What the Host Attachment Protein Asks of a Small Helical Binder

The target is a host attachment protein from Pseudomonadota, possibly one domain of the full protein, with this sequence: MGTLNFPEETFVVVATGREAKTFHVRSGALEHDGDWTPGHLADQGPSGKSPPEQSAQDSMEATFSKIIAEKLYDLAHKGAFERLILVADPETLGEIRPLLHQEVSDKIVLEQAKTLINSPVEDIEKSLAQ

The binder is a 70-residue helical minibinder, and the first incumbent is this starting design: SNELEERIVELIEEAADIIINGGEYSDFVDVLLELFRLIVEYGEKYNDELFARMLEFANFLEDEARRRYQ

Structure prediction before any mutation:
């Protein structure tokens, strides 16, 4: 049962520095649209090594944020959405916001600094319903 | 930490920038081929979590280009 009070087809992006999921608001609920995810090879076998070089992982996450911003710009420029909800952990949100073209940022109706990427859709809906 | 890792990061950034700025597909392909070559070299030496992340990201870039240049 839909509980969201946002216009039909409001676009929703839920992201971290490593992946993002997209939704549209339809009939007061979130309908999953797609995934912007590099993949999950990291669960492969124990290497026995210390954590990888952080500067390289940080660079890939920063590059991912640039790609998210470009995808949003492309969609906004094509008129694929008129309203955007952006949800990401505080660090990721801080990386994405300064990269957003004004066409995208002008359409943001809600930003939430929360890590919801692994939450059930119902919990994401509750977070967005105020 | 090492020249190979640094070069791989540079190529990741270059490939992403070509996609973002609407550069030539042939330039992207040249960068991507060198990127995969160096990632394979890296994986032969280390086979660690960073290798897996680099490979995941290179595949993601290839997929993004196919959508963009379609």
């Amino acid at each position: 049962m839909g509980t969201l009070n946002f216009p039909e087809e409001t676009f929703v992006v839920v992201a971290t520095g490593r992946e993002a999921k997209t939704f549209h608001v339809r009939s007061g609920a979130l309908e999953h649209d797609g995934d912007w995810t590099p993949g999950h090879l990291a669960d492969q076998g124990p290497s026995g090594k210390s954590p990888p070089e952080q500067s390289a992982q940080d660079s890939m996450e920063a590059t991912f944020s640039k790609i998210i911003a470009e995808k949003l710009y492309d969609l906004a420029h094509k008129g694929a959405f008129e309203r955007l909800i952006l949800v990401a952990d505080p660090e990721t949100l801080g990386e994405i916001r300064p990269l957003l073209h004004q066409e995208v940022s002008d359409k943001i109706v809600l930003e939430q600094a929360k890590t919801l990427i692994n939450s059930p859709v119902e919990d994401i809906e509750k977070s967005l319903a105020q | 930490s090492n020249e190979l890792e640094e070069r791989i990061v540079e190529l990741i950034e270059e490939a992403a920038d070509i996609i973002i700025n609407g550069g030539e597909y042939s330039d992207f392909v040249d960068v991507l081929l060198e990127l995969f070559r160096l990632i394979v070299e890296y994986g032969e030496k280390y086979n660690d979590e960073l290798f897996a992340r680099m490979l995941e990201f290179a595949n993601f870039l290839e997929d993004e280009a196919r959508r963009r240049y379609q």

The site on the target combines helical stretches between Pro52 and Asp74 with a loop running from Thr37 to Gln44. It offers greasy residues such as Leu41, Ala56, Met60, Phe64 and Ile67, with charged ones such as Glu53, Lys66, Glu70, Lys71 and Asp74 among them. The binder meets it with helix 1 and helix 3. Every structure and every outcome below is computed, not measured, and may be mistaken. Each candidate is compared with the incumbent, the best design so far.

Candidate 1. Is leucine in place of Ile12, together with asparagine in place of Ile20, expected to increase the binder's affinity for the target?

Result: No; a large decrease is expected, and the starting design stays the incumbent. Both edits sit on helix 1. In the incumbent, Ile12 rests on the target's Met60, and Ile20 lies against the target's Lys66 and Glu70. The variant's predicted placement is too uncertain to read new contacts from. Asparagine is polar where isoleucine is greasy, which may cost packing at position 20, but the two edits are not separated.

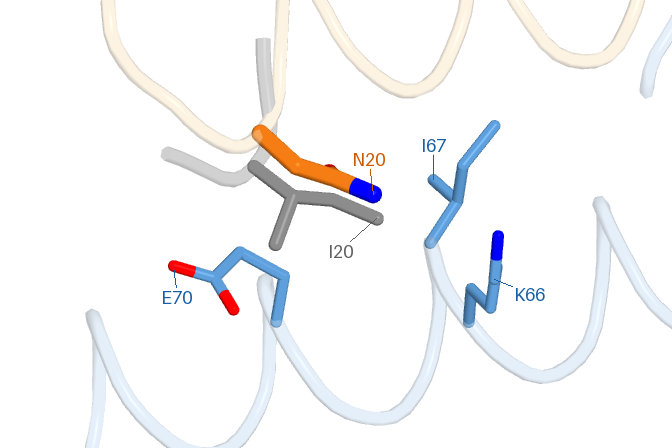
Asparagine in place of Ile20, with the old side chain in gray, the new one in orange, and the target's Lys66, Ile67 and Glu70 in blue. These views use one predicted model apiece and draw its polar contacts as dashes; the text goes by what most predictions agree on, which may be fewer bonds.

Candidate 2. Evaluate the effect of lysine in place of Glu6, together with tyrosine in place of Arg53, on the binder's affinity for the target.

Result: Affinity is predicted to increase by a large margin, and this variant becomes the incumbent. Position 6, on helix 1, has no steady contact with the target before or after. On helix 3, Arg53 leans on the target's Arg18, a residue of like charge. Tyr53 still packs there and also reaches the target's Leu41 and Met60. The backbone of the binder's Phe57 gains a hydrogen bond with the backbone of the target's Pro38, while the binder's Leu50 loses its contact with the target's Pro52. An uncharged aromatic ring probably suits this spot better than a second arginine, though the pair was tested together.

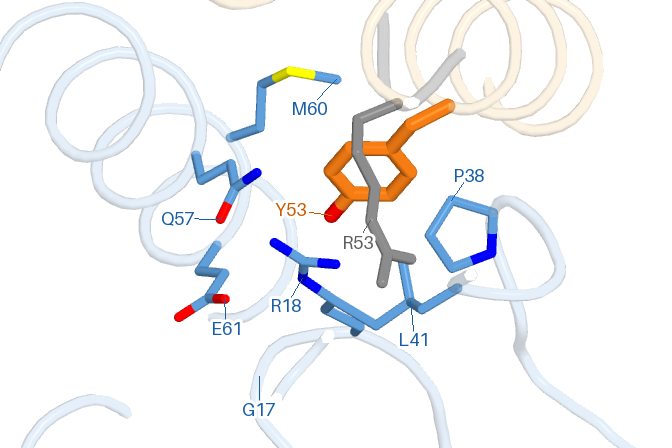
Tyrosine in place of Arg53, shown with the target's Arg18, Leu41, Gln57 and Met60.

Candidate 3. In terms of binding, is the variant with isoleucine in place of Val9 and isoleucine in place of Phe57 an improvement or a regression over the incumbent?

Result: A regression, and a large one, is predicted; the incumbent stays. Val9, on helix 1, packs against the target's Ala56. Phe57, on helix 3, covers the target's Pro38, Met60, Thr63 and Phe64. The variant has no trustworthy predicted pose, so its contacts cannot be compared. Replacing phenylalanine with isoleucine removes an aromatic ring from a greasy area, a likely cost, but the share owed to position 9 is unknown.

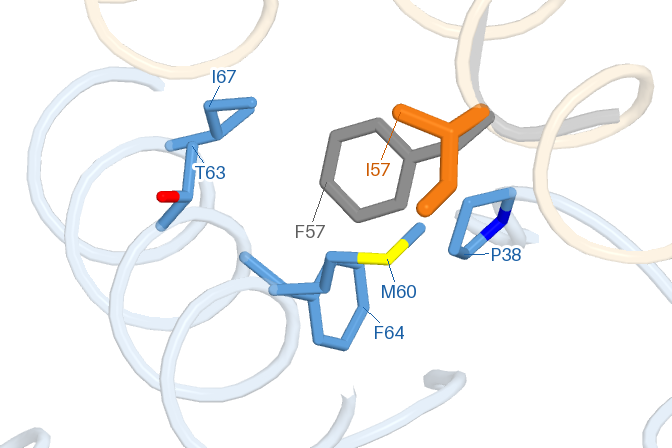
Isoleucine in place of Phe57, laid onto the earlier design's pose, with the target's Pro38, Met60, Thr63 and Phe64.

Candidate 4. What does aspartate in place of Leu50 do to binding?

Result: It is predicted to weaken binding greatly, so the incumbent stays. Leu50, on helix 3, makes light contact with the target's Ala56, Gln57 and Met60. Asp50 sits against the target's Pro52 instead. Elsewhere, the binder's Ile12 picks up the target's Thr63, but the backbone hydrogen bond between the binder's Phe57 and the target's Pro38 disappears. A charged side chain is probably a poor substitute for a greasy one beside alanine and methionine.

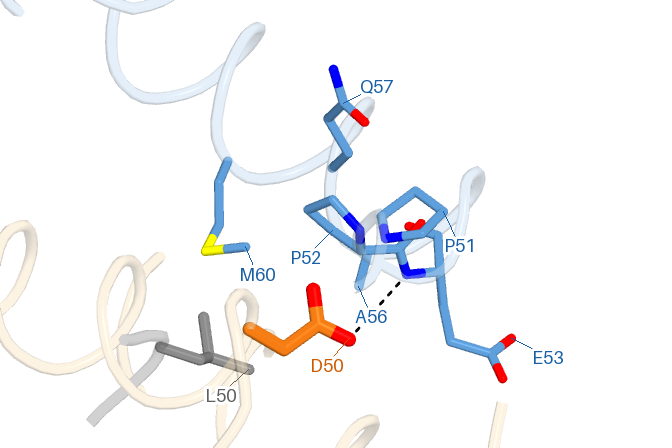
Aspartate in place of Leu50, with the target's Pro52, Ala56, Gln57 and Met60.

Candidate 5. Can I order leucine in place of Phe60, together with arginine in place of Leu61, without worrying about losing binding?

Result: No, binding likely drops, and by a lot; the incumbent stays. Both positions are on helix 3. Phe60 packs against the target's Thr37, Pro38, Phe64 and Ile67, whereas Leu61 only grazes Ile67. The model gives no reliable placement for the variant. Leucine is greasy but lacks phenylalanine's ring, so lost aromatic packing is a plausible cause, with the arginine's part unresolved.

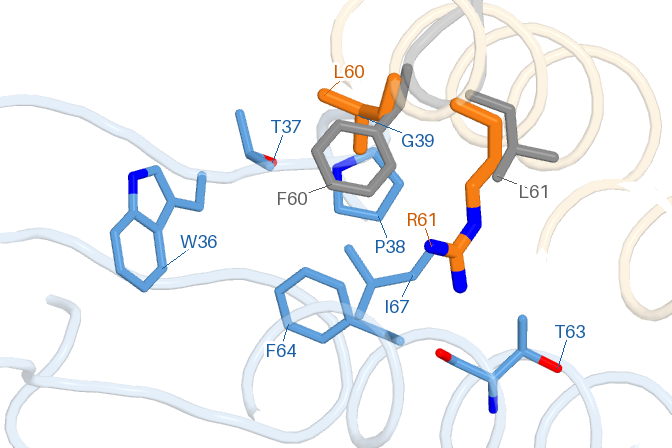
Leucine in place of Phe60 and arginine in place of Leu61, laid onto the earlier design's pose, with the target's Thr37, Pro38, Phe64 and Ile67.

Candidate 6. Does the variant with arginine in place of Phe60 lose affinity for the target?

Result: Yes, a large loss of affinity is predicted, and the incumbent stays. This edit stands alone, so the drop belongs to position 60. The incumbent's Phe60 has the same four target neighbors as before, Thr37, Pro38, Phe64 and Ile67, and the variant's own pose is too doubtful to interpret. A positive charge probably fits badly among mostly greasy neighbors that welcome a ring.

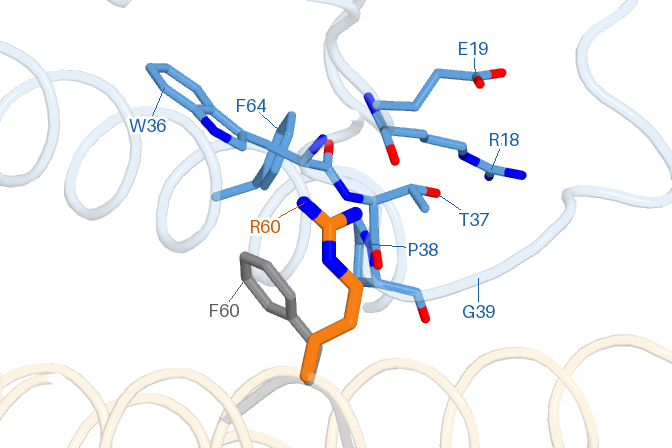
Arginine in place of Phe60, laid onto the earlier design's pose, with the target's Thr37, Pro38 and Phe64.

Candidate 7. Is aspartate in place of Glu13, together with isoleucine in place of Phe60, expected to increase the binder's affinity for the target?

Result: No; a large decrease is expected, and the incumbent stays. Glu13, on helix 1, lightly touches the target's Ser59 and Thr63, and its replacement keeps the negative charge on a shorter side chain. Phe60 gives up its ring for a smaller greasy group. Again no dependable pose emerges. The missing ring is the likelier cause, though this pairing cannot prove it.

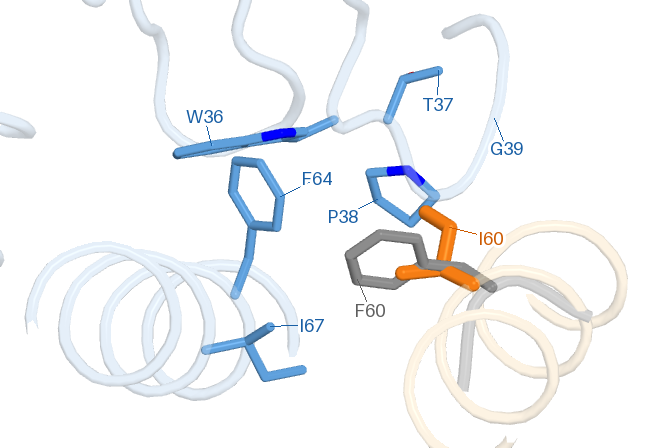
Isoleucine in place of Phe60, laid onto the earlier design's pose, with the target's Thr37, Pro38, Phe64 and Ile67.

Candidate 8. Evaluate the effect of methionine in place of Ala16, together with phenylalanine in place of Glu49, on the binder's affinity for the target.

Result: Affinity is predicted to decrease sharply; the incumbent stays. Ala16, on helix 1, packs against the target's Ile67, and Glu49, on helix 3, against the target's Ala42. The variant's placement is left unsettled by the model. Both new side chains are larger than the old ones, so crowding is possible, but nothing here shows which edit matters more.

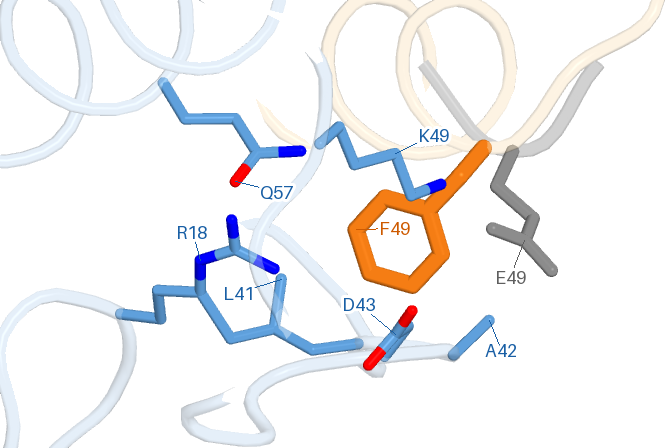
Phenylalanine in place of Glu49, laid onto the earlier design's pose, with the target's Arg18, Leu41, Ala42 and Gln57.

Candidate 9. In terms of binding, is the variant with lysine in place of Asn59 an improvement or a regression over the incumbent?

Result: An improvement is predicted, and this variant becomes the incumbent. Position 59 is on helix 3, yet neither Asn59 nor Lys59 has a steady contact with the target. The one recorded change is elsewhere: the binder's Tyr53 now also packs against the target's Gln57. That is a thin basis for the gain, and the contacts do not really explain it.

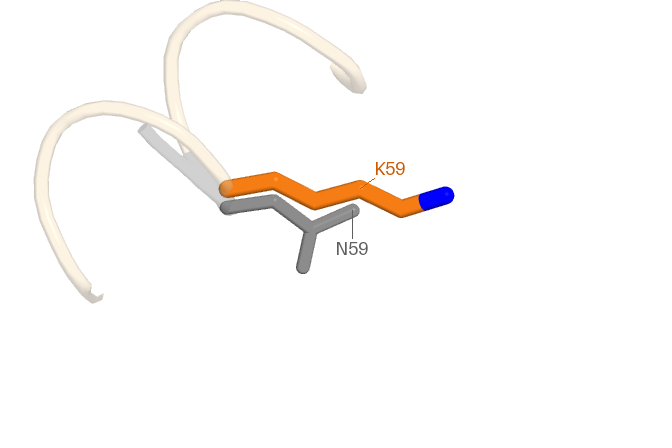
Lysine in place of Asn59, with no target residue close enough to be drawn.

Candidate 10. What does phenylalanine in place of Glu13 do to binding?

Result: It is predicted to weaken binding greatly, so the incumbent stays. Glu13, on helix 1, brushes the target's Ser59 and Thr63. Phe13 does no more than brush Thr63 and Lys66, and the binder's Tyr53 loses its contact with the target's Gln57. A large greasy ring probably gains little beside polar and charged neighbors.

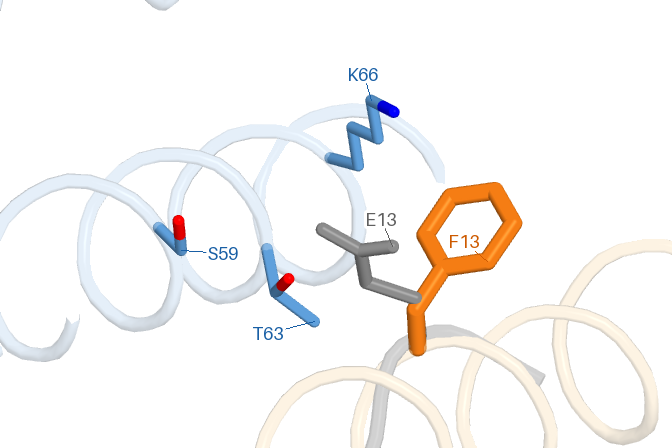
Phenylalanine in place of Glu13, with the target's Ser59, Thr63 and Lys66.

Candidate 11. Can I order phenylalanine in place of Val9 without worrying about losing binding?

Result: No, binding likely drops, and steeply; the incumbent stays. Val9 packs against the target's Ala56 from helix 1. Phe9 keeps that contact and adds the target's Met60, while the binder's Glu13 forms a salt bridge with the target's Lys66. The price is paid nearby: the binder's Glu5 and Leu50 both leave the target's Ala56, and Ile12 leaves Met60. The ring is probably too big here, displacing its neighbors.

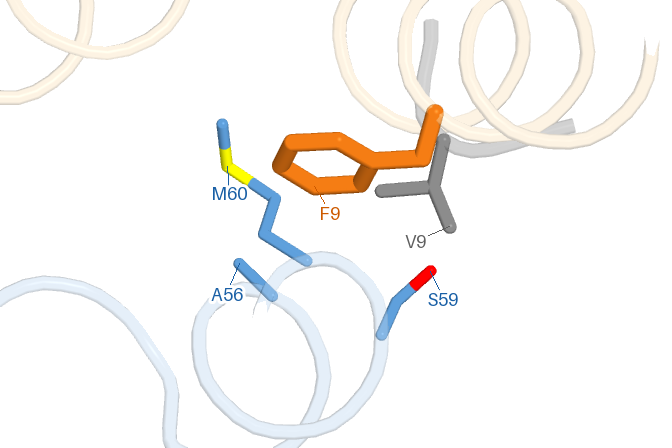
Phenylalanine in place of Val9, with the target's Ala56, Ser59 and Met60.

Candidate 12. Does the variant with leucine in place of Asp48 lose affinity for the target?

Result: Yes, a large loss of affinity is predicted, and the incumbent stays. Position 48 lies in the loop just before helix 3 and has no steady contact with the target in either version. The binder's Glu56 side chain gains a hydrogen bond to the backbone of the target's His40. Against that, the binder's Glu5 and Leu50 lose the target's Ala56, and Tyr53 loses Gln57. These losses fit the drop, but why this edit causes them is unclear.

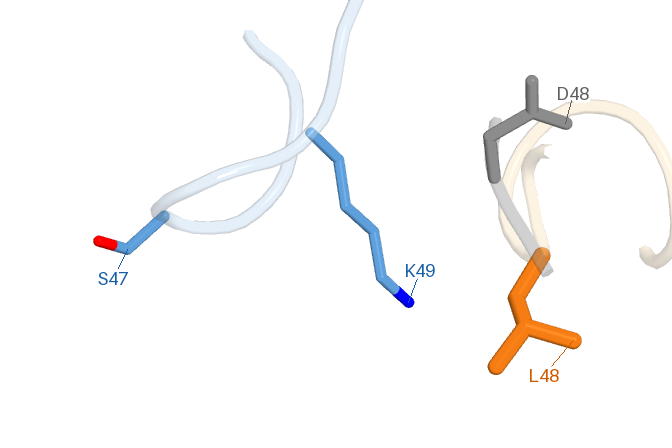
Leucine in place of Asp48, with the target's Ser47 and Lys49.

Candidate 13. Is aspartate in place of Ser1, together with alanine in place of Glu64, expected to increase the binder's affinity for the target?

Result: No; a large decrease is expected, and the incumbent stays. Ser1, at the binder's start, barely meets the target's Pro52. Glu64, on helix 3, packs against the target's Lys71 and forms a salt bridge with it. The variant yields no firm pose. Alanine has no charge with which to hold that lysine, a likely cost, although the edit at position 1 is not ruled out.

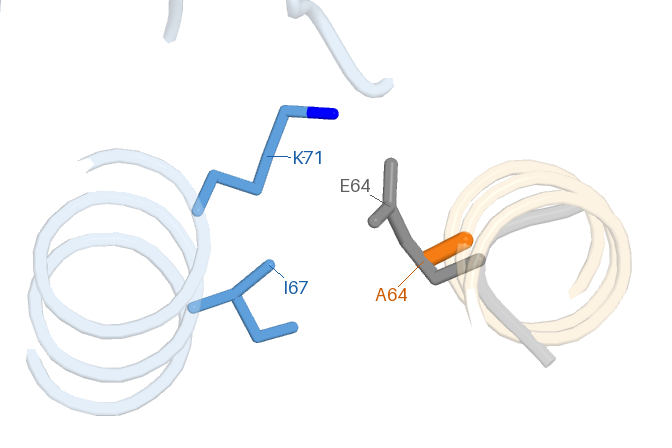
Alanine in place of Glu64, with the target's Ile67 and Lys71.

Candidate 14. Evaluate the effect of lysine in place of Glu5, together with asparagine in place of Glu56, on the binder's affinity for the target.

Result: Affinity is predicted to decrease, and the incumbent stays. On helix 1, Glu5 packs against the target's Ala56, while Lys5 turns to the target's Glu53 and forms a salt bridge. On helix 3, Glu56 packs against the target's Gly39, while Asn56 only skims Pro38, Gly39 and His40. The new salt bridge evidently does not rescue the pair. The weaker hold on the loop may be why, but the edits are mixed.

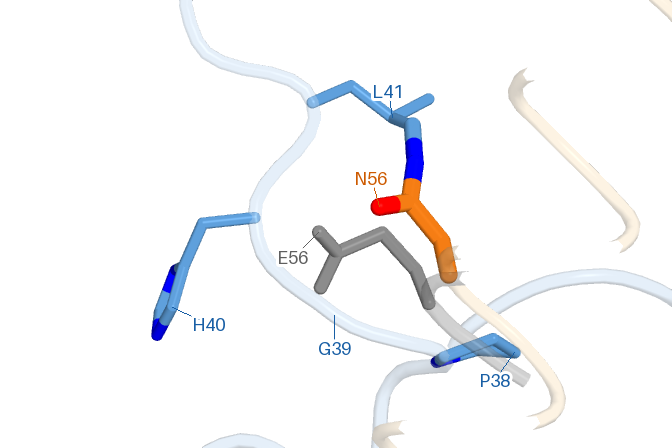
Asparagine in place of Glu56, with the target's Pro38, Gly39, His40 and Leu41.

Candidate 15. In terms of binding, is the variant with valine in place of Ile20 and aspartate in place of Glu49 an improvement or a regression over the incumbent?

Result: An improvement is predicted, and this variant becomes the incumbent. On helix 1, Val20 keeps the packing Ile20 had against the target's Lys66 and Glu70. On helix 3, Glu49 lightly touches the target's Arg18, while Asp49 lightly touches Leu41, Ala42 and Gln44. Both edits are conservative, one staying greasy and the other staying acidic. The contacts do not show where the gain comes from or how to divide it.

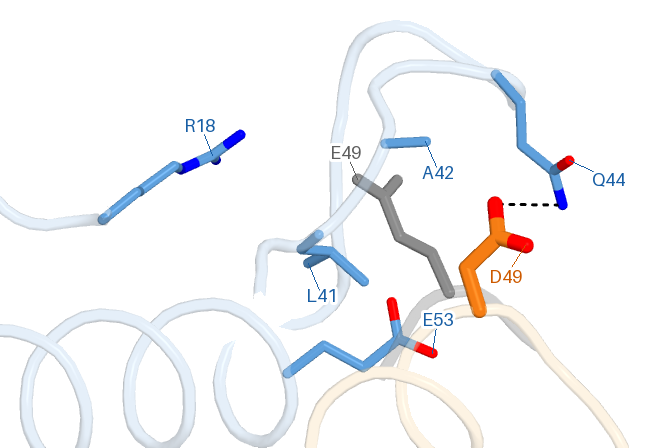
Aspartate in place of Glu49, with the target's Arg18, Leu41, Ala42 and Gln44.

Candidate 16. What does asparagine in place of Glu56 do to binding?

Result: It is predicted to weaken binding, so the incumbent stays. Tested alone this time, the edit again swaps packing against the target's Gly39 for a faint touch on Pro38 and Gly39. The binder's Leu50 also loses the target's Ala56, and the backbone hydrogen bond between the binder's Phe57 and the target's Pro38 goes. Asparagine is shorter and uncharged, which may leave the loop less well held.

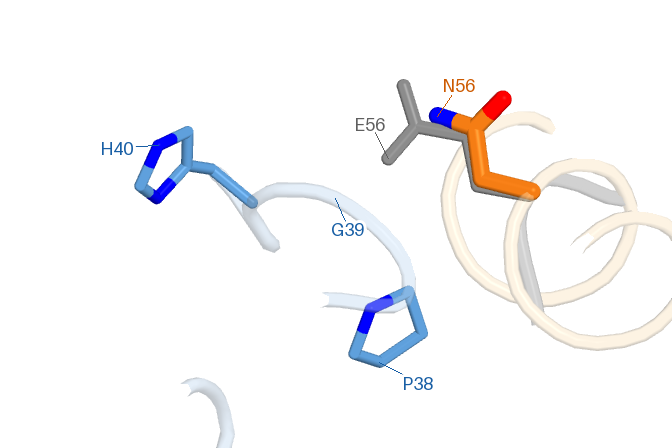
Asparagine in place of Glu56, with the target's Pro38, Gly39 and His40.

Candidate 17. Can I order histidine in place of Val20, together with tyrosine in place of Arg67, without worrying about losing binding?

Result: No, binding likely drops, and by a wide margin; the incumbent stays. His20, on helix 1, keeps the target's Glu70 but loses Lys66. On helix 3, Arg67 has a salt bridge with the target's Asp74, despite the like charge of Lys71 nearby. Tyr67 has a hydrogen bond to the target's Lys78 instead. The binder's Phe57 gains the target's Ile67, but Arg68 loses its salt bridge with Glu70. Losing two charge pairings probably hurts, though the edits are not separated.

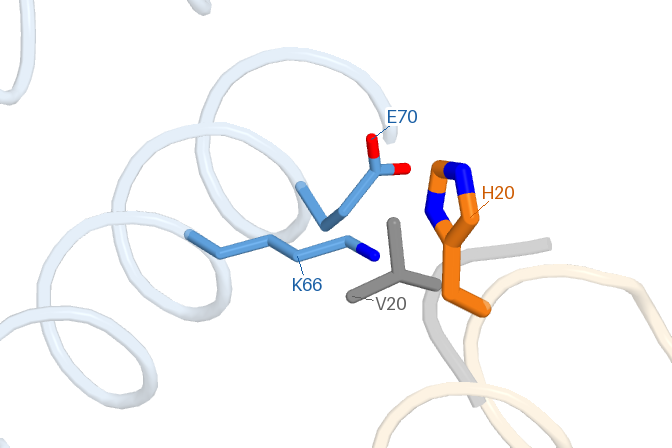
Histidine in place of Val20, with the target's Lys66 and Glu70.

Candidate 18. Does the variant with lysine in place of Glu64 lose affinity for the target?

Result: Yes, a large loss of affinity is predicted, and the incumbent stays. Glu64, on helix 3, packs against the target's Ile67 and Lys71 and forms a salt bridge with Lys71. No believable pose is predicted for the variant. Lysine would put a positive charge where a negative one had paired with Lys71, so repulsion is the likely reason.

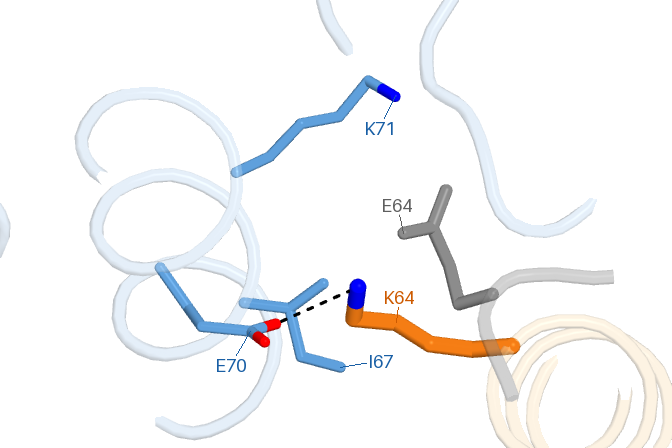
Lysine in place of Glu64, with the target's Ile67, Glu70 and Lys71.

The overall best is therefore the incumbent from candidate 15, which carries Lys6, Val20, Asp49, Tyr53 and Lys59 and is predicted to bind far better than the starting design: SNELEKRIVELIEEAADIIVNGGEYSDFVDVLLELFRLIVEYGEKYNDDLFAYMLEFAKFLEDEARRRYQ

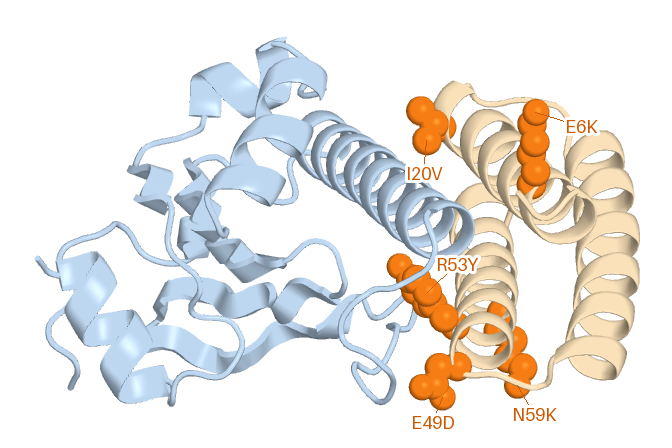
The whole final complex, target in pale blue and binder in pale orange, with the side chains that differ from the start as orange spheres.

What does this target want from a binder? The predictions favor a greasy core with charges placed around it. Phe60 on helix 3 is the clearest case: leucine, isoleucine and arginine all go with large predicted losses, the arginine on its own, so an aromatic ring looks valuable against the target's Pro38, Phe64 and Ile67. Phe57 probably plays a similar part, though its only edit came with another. Position 50 favors a greasy side chain over an acid. Tyrosine at position 53 reaches the target's Leu41 and Met60, and it came in with the largest predicted gain, alongside an edit that touches nothing.

Size matters on helix 1. Position 9 favors valine over phenylalanine beside the target's Ala56. Position 20 seems to favor a small greasy side chain, since both polar replacements fell in pairs and valine rose in one.

Charge should answer charge. Glu64 suits the target's Lys71, and reversing its charge is predicted to be costly. Arg67 and Arg68 pair with the target's Asp74 and Glu70, with support only from a mixed trial. Glu56 is favored over asparagine beside the loop at Gly39, and Glu13 over phenylalanine near Ser59.

The predictions advise against charge in the greasy core, bulk beside Ala56, and positive charge facing Lys71. They also urge some humility: edits at positions 48 and 59 shift the predicted outcome without any steady contact of their own, so a residue away from the interface is not automatically free to change.